A nanobody against an SRPBCC domain-containing protein

The target was an SRPBCC domain-containing protein from a yeast, and the sequence used may represent only one domain of it.

Target sequence: MPTITAEIIINGKPEKVREHFLKLENHSNWNPFFTKVSMYKKKDATATEVQPGDRLEIEMKPEGWSSSTMMYPRVLANTVTEFVWKGDLIFSWIFSGTHSFVFMPQANDEGKIAYTRLVQSETFSGVLVPLLTWMGLFSSTEKSFHALNEALKEQVEQLE

Starting nanobody: QVQLVESGGGLVQAGGSLRLSCAASGSNLSFADMGWYRQAPGKQRELVAVIDSDGQTMYADSVEGRSTISSDNAKNTVYLQLSSLKPEDTAVYYCNAQRAPGYGHEGHYSYWGQGTQVTVSS

The predicted pose of the binder on its target:
Amino acid sequence: MPTITAEIIINGKPEKVREHFLKLENHSNWNPFFTKVSMYKKKDATATEVQPGDRLEIEMKPEGWSSSTMMYPRVLANTVTEFVWKGDLIFSWIFSGTHSFVFMPQANDEGKIAYTRLVQSETFSGVLVPLLTWMGLFSSTEKSFHALNEALKEQVEQLE
Amino acid sequence: QVQLVESGGGLVQAGGSLRLSCAASGSNLSFADMGWYRQAPGKQRELVAVIDSDGQTMYADSVEGRSTISSDNAKNTVYLQLSSLKPEDTAVYYCNAQRAPGYGHEGHYSYWGQGTQVTVSS
């Protein structure tokens, strides 16, 4: 199963980077890749934070594509270290993507946690993966990941 | 795939010490960062200490100078020595394994144990 990964060092602690990212409605203001992010269906109506089992509504505009597309992924994990969702095209054996954001702590020269190593990854599976690879899916996805990572870095570092 | 089992928690008086252990089983974790987090009632889970795959350590400000994280790669075990314990250190302590980029499983890079309770009485 092919995986695409992009990472960046952000001058901000992991909890600050994650907190900013999880302001879902703000993505339309800064995120060049996910131009809309909102709750689609909550598993627990009383929860104030995104939970595993929730379904998101995401408008996605990959780098180099002429238009955006809507997806409705299911959240698999939302912890202090990672945020993970999975989306399928019809059935997972046709095409599936599992998208991960990992907020890794990084120390400064004094051994204090001062930075975040943000790692964005997607693992693709399904019978359509070879065709979509030929059509440039992985290059477009990688560029989109880098653009998101840079934009999030700018957002967090403006607040410092 | 990866199982993390914490032990060593318990009731201790303020000023005392505890050594927490995290035994990892399943996959080889030589490329993972290993860490300890804690969650007090009503609070969000917070980082305590991390030891990276090169053996370099990082500590949260709240425990700096009072904690030591170490690893025994032969036993796939990570330890957290806590000393000069305060009632504020009362929490459930969780072991975490954080796989390196590209070494995830089914899109997950982070693995958690079930936790061990540490209670510090005044």

The site lay across the target's β-strands and adjoining loops. At the outset, the nanobody's CDR3 covered target residues including Glu82, Val84, Ser100, Val102 and Met104. Its framework residues Tyr37 and Trp112 rested on target Val80 and Thr81, while nanobody Leu47, Met58 and Glu64 engaged the stretch from target Pro105 to Ile113.

Every structure and every effect on binding was computed, not measured. Numbering is sequential along each chain and follows no antibody scheme. All mutations were in the nanobody, and each mutant was compared with the reference, the best design up to that point.

(1) Y59R made predicted binding much weaker. Tyr59, in CDR2, had only grazed target Gly111 and Ile113, yet with arginine there the complex could not be modelled reliably. The aromatic ring may have supported the local structure of CDR2 in a way that a flexible, charged chain could not.

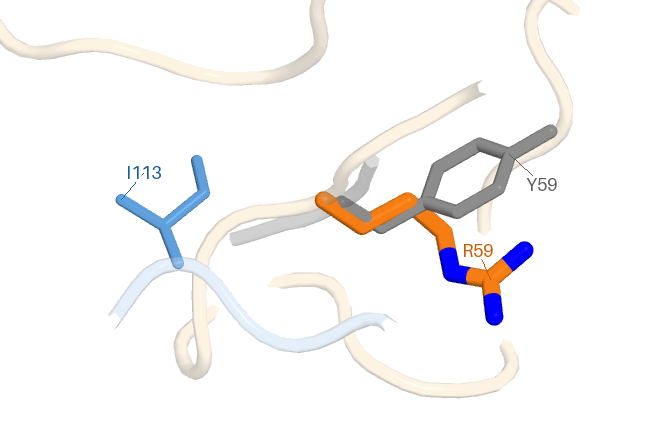
Y59R beside target Ile113, with the old side chain in gray, the new one in orange and target residues in blue. Throughout, dashed lines are the polar contacts of just the one model drawn; a bond that most other predictions lack is treated as absent in the text.

(2) E106V gave a predicted gain and became the reference. In CDR3, Glu106 had scarcely reached target Thr98, whereas valine packed against target Thr123. A small nonpolar group was probably easier to bury there than a carboxylate. The surrounding interface also shifted: nanobody Val50 and Ala100 settled on target Pro105 and Met104, respectively, and nanobody Gln98 left Met104 and hydrogen-bonded to target Thr81. Nanobody Pro101 lost its packing on target Arg117, and nanobody Gly107 its backbone hydrogen bond to target Ser100.

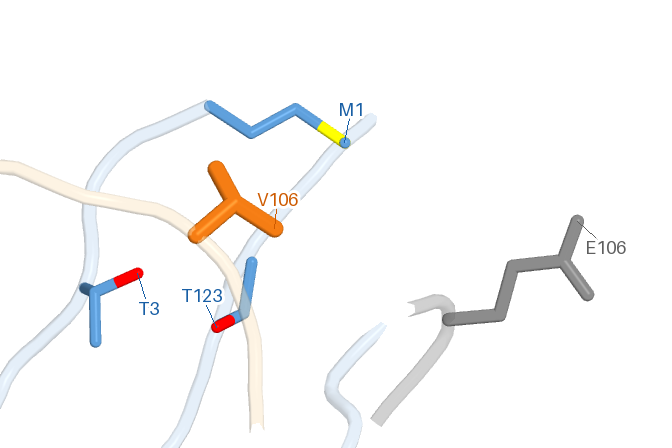
E106V with target Met1, Thr3 and Thr123, the old nanobody superimposed on the new pose.

(3) With S110G, the modelled interface improved, and the mutation was carried forward. Ser110 of CDR3 had hydrogen-bonded to target Thr81 and leaned on target Glu82. Glycine gave up these contacts but bonded to Glu82 through its backbone, and nanobody Gln98 gained a hydrogen bond to the same glutamate. Removing the side chain may have let the loop fit more closely around Glu82.

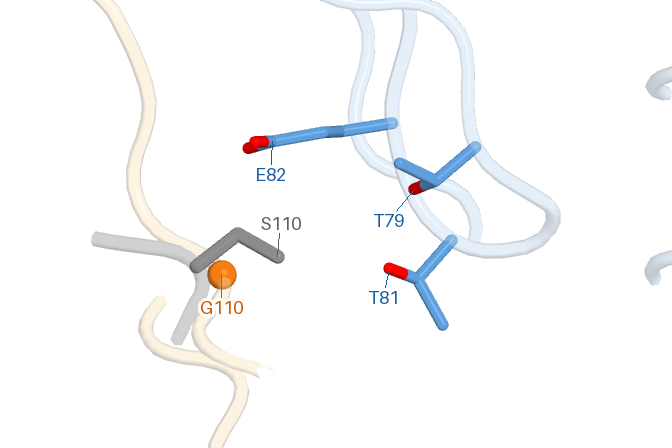
S110G alongside target Thr79, Thr81 and Glu82.

(4) Y59M ranked far worse than the reference. The tyrosine's light contact with target Gly111 and Ile113 gave way to a complex with no dependable pose. Since uncharged methionine fared as arginine had, charge alone was an unlikely explanation. Both mutations removed a flat, rigid ring.

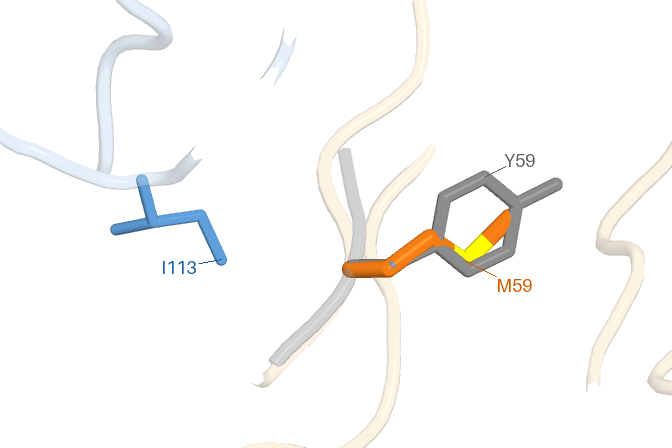
Y59M near target Ile113, with the mutant placed on the earlier design's pose.

(5) G107I left predicted binding essentially unchanged and was not kept. Gly107, in CDR3, had lain at the margin of target Leu76, Val84 and Thr98, and isoleucine packed on Thr98. There was evidently room for a branched side chain, but the added contact brought no net benefit.

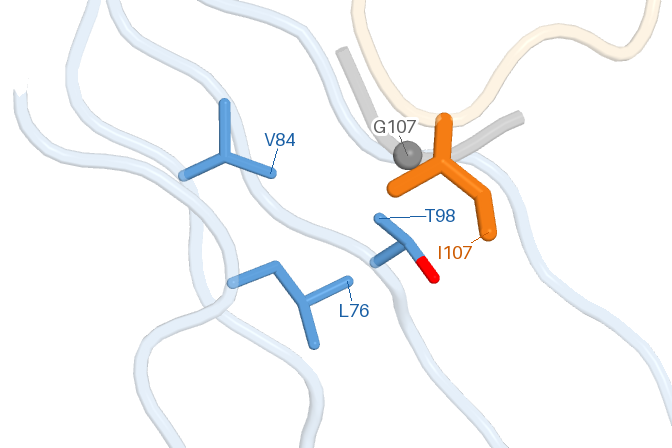
G107I with target Leu76, Val84 and Thr98.

(6) A100I produced a large predicted loss. Ala100 of CDR3 had packed on target Met104, whereas isoleucine merely brushed target Glu7 and Arg117. Nanobody Gln98 also lost its packing on target Thr81, and a new salt bridge from nanobody Asp33 to Arg117 did not compensate. The space beside Met104 seemed to suit a methyl group, with the bulkier residue displacing the loop.

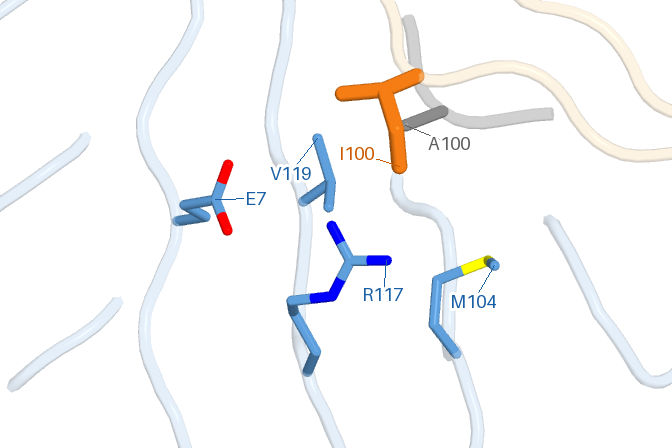
A100I among target Glu7, Met104, Arg117 and Val119.

(7) Predicted binding was stronger with Y59W, which joined E106V and S110G in the reference. Where tyrosine had made only glancing contact, tryptophan packed along target Glu110, Gly111 and Lys112, and its backbone hydrogen-bonded to the backbones of target Gly111 and Ile113. Nanobody Asp61 also gained a salt bridge to Lys112. The indole preserved the aromatic character that arginine and methionine lacked, and its broader face probably helped hold the target loop where the main chains could pair.

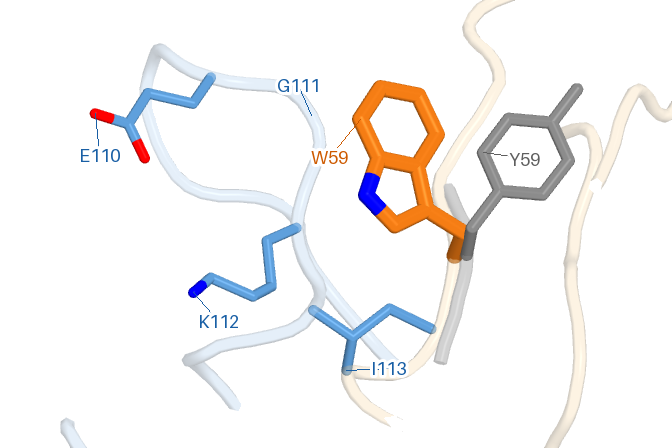
Y59W against target Glu110, Gly111, Lys112 and Ile113.

(8) The predicted effect of N96D was strongly negative. Asn96, at the base of CDR3, had been in marginal contact with target Thr81, and the aspartate mutant yielded no credible pose. The two residues are nearly identical in shape, so the likely cause was the loss of a hydrogen-bond donor or the arrival of a negative charge at a sheltered position.

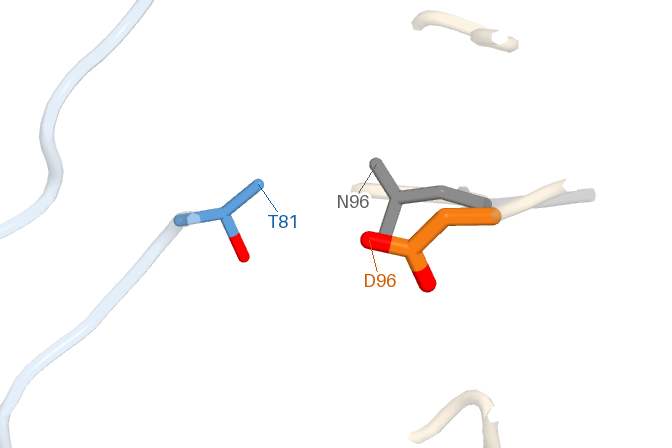
N96D next to target Thr81.

(9) Y109S ranked level with the reference and was not adopted. By this stage, Tyr109 of CDR3 engaged the target through a backbone hydrogen bond to Glu82, which serine preserved. Nanobody Pro101 gained packing on target Ser100, while nanobody Gln98 and His108 lost their hydrogen bonds to Glu82, and His108 its packing there too. These changes apparently balanced out, and the ring seemed dispensable.

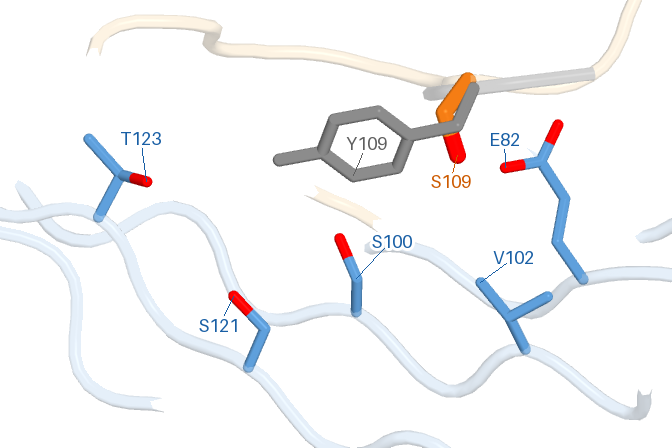
Y109S with target Glu82, Ser100, Val102, Ser121 and Thr123.

(10) With D33T, the modelled interface deteriorated sharply. Asp33, in CDR1, had packed on target Met104, and with threonine no convincing arrangement of the partners emerged. That contact alone did not explain so large a change. The carboxylate may have helped organize the neighboring nanobody loops, or a β-branched residue may have fitted poorly.

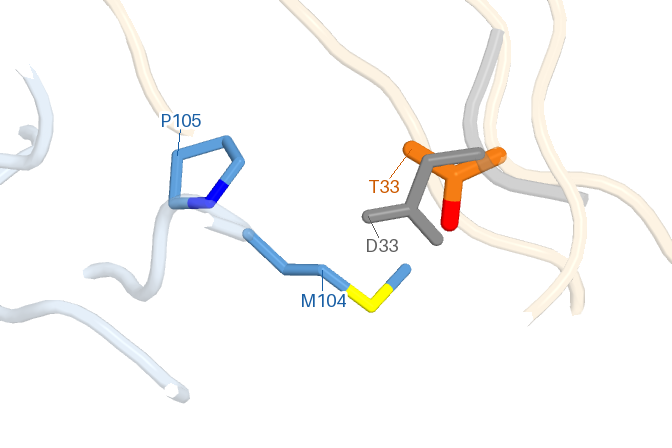
D33T near target Met104 and Pro105, with the mutant placed on the earlier design's pose.

(11) Y109N had a neutral predicted effect, so tyrosine stayed. Asparagine retained the backbone hydrogen bond to target Glu82, and nanobody Gln98 added packing on that residue. Together with Y109S, this suggested that the position contributed mainly through its main chain.

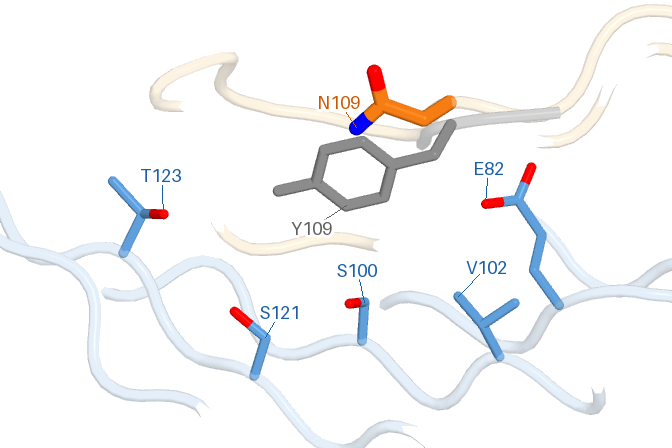
Y109N with target Glu82, Ser100, Val102, Ser121 and Thr123.

(12) V50P led to much weaker predicted binding. Val50 of CDR2 had packed on target Pro105, and proline reached both Pro105 and target Ile113. Farther away, however, the salt bridge from nanobody Asp61 to target Lys112 disappeared, as did the hydrogen bond from nanobody His108 to target Glu82. Proline lacks a backbone NH and fits poorly within β-strands, so it may have distorted the nanobody's binding face.

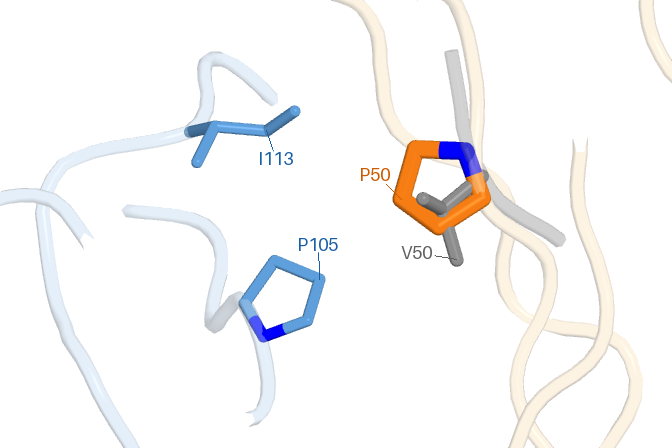
V50P facing target Pro105 and Ile113.

(13) Y103F brought neither a predicted gain nor a loss, and the reference stood. Both tyrosine and phenylalanine at this CDR3 position only skimmed target Thr3. The hydroxyl group appeared to have no important role at this edge of the site.

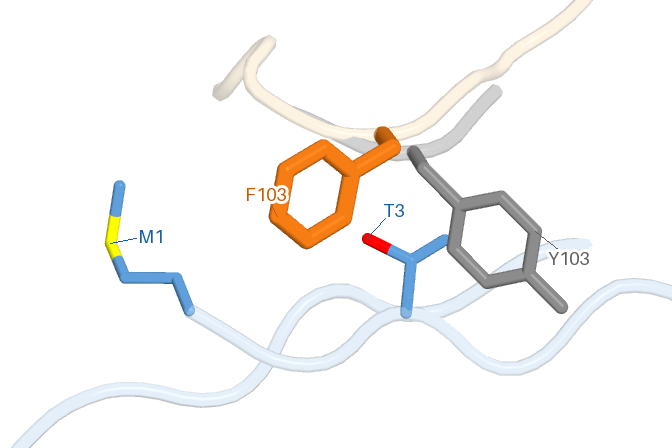
Y103F near target Met1 and Thr3.

(14) G104L ranked about the same as the reference and was set aside. Gly104 of CDR3 had faintly touched target Thr3, while leucine found no lasting partner on the target. The hydrogen bond from nanobody Gln98 to target Glu82 was lost without evident cost. The new side chain probably pointed into solvent.

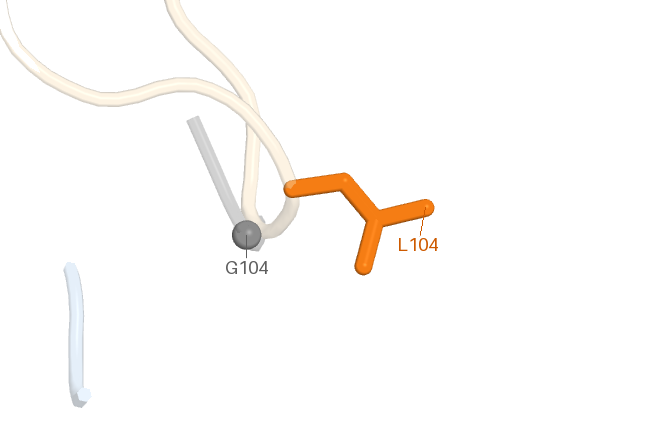
G104L, with no target residue close enough to be drawn.

(15) Predicted binding held steady with G107Y, which was not retained. Glycine had been just within reach of target Val84 and Thr98. Tyrosine packed on Thr98, but nanobody Val106 lost its contact with target Met1. As with isoleucine, extra bulk at this position was accommodated without apparent advantage.

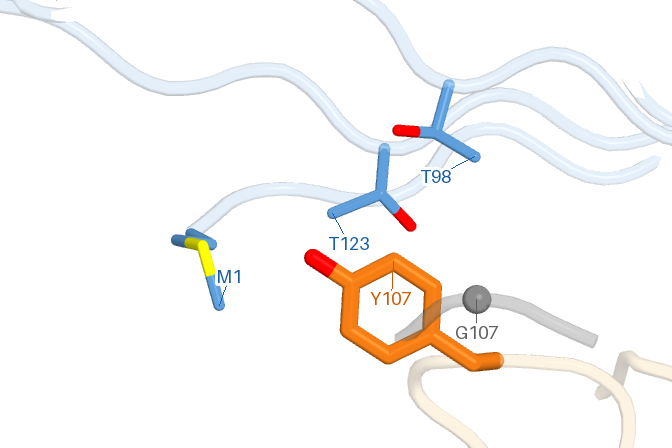
G107Y with target Met1, Thr98 and Thr123, the old nanobody superimposed on the new pose.

The best design overall combined Y59W, E106V and S110G. It ranked far better than the starting nanobody, and its interface was predicted with confidence.

Final nanobody: QVQLVESGGGLVQAGGSLRLSCAASGSNLSFADMGWYRQAPGKQRELVAVIDSDGQTMWADSVEGRSTISSDNAKNTVYLQLSSLKPEDTAVYYCNAQRAPGYGHVGHYGYWGQGTQVTVSS

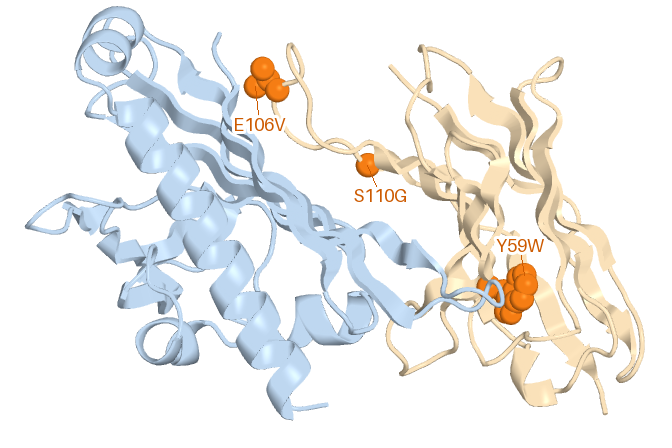
The final complex, with the target in pale blue, the nanobody in pale orange and the side chains that differ from the start as orange spheres.

The predictions favored a binder that held this target in three regions. The first centered on target Glu82, which received hydrogen bonds from nanobody Gln98 and His108 and from the backbone at positions 109 and 110, with glycine preferred to serine at 110. Beside it, nanobody Tyr37 and Trp112 covered target Val80 and Thr81. The second was the loop from target Glu110 to Ile113, best served by a broad aromatic residue at nanobody position 59, backbone pairing, and the acidic Asp61 and Glu64 opposite target Lys112; Asp61 also reached target Lys13. The third was the strand surface around target Val102, Met104 and Pro105, which suited compact nonpolar residues such as nanobody Val50, Ala100 and Pro101, flanked by Leu47 and Met58. At the rim, valine was preferred to glutamate at nanobody position 106, where it finally rested on target Met1.

Nanobody positions 103, 104 and 107, and the side chain at 109, tolerated the mutations tried but offered no gain. The predictions argued against flexible, nonaromatic residues at 59, added bulk at 100, proline at 50, aspartate in place of Asn96 and threonine in place of Asp33, even though some of the original residues made little direct contact with the target.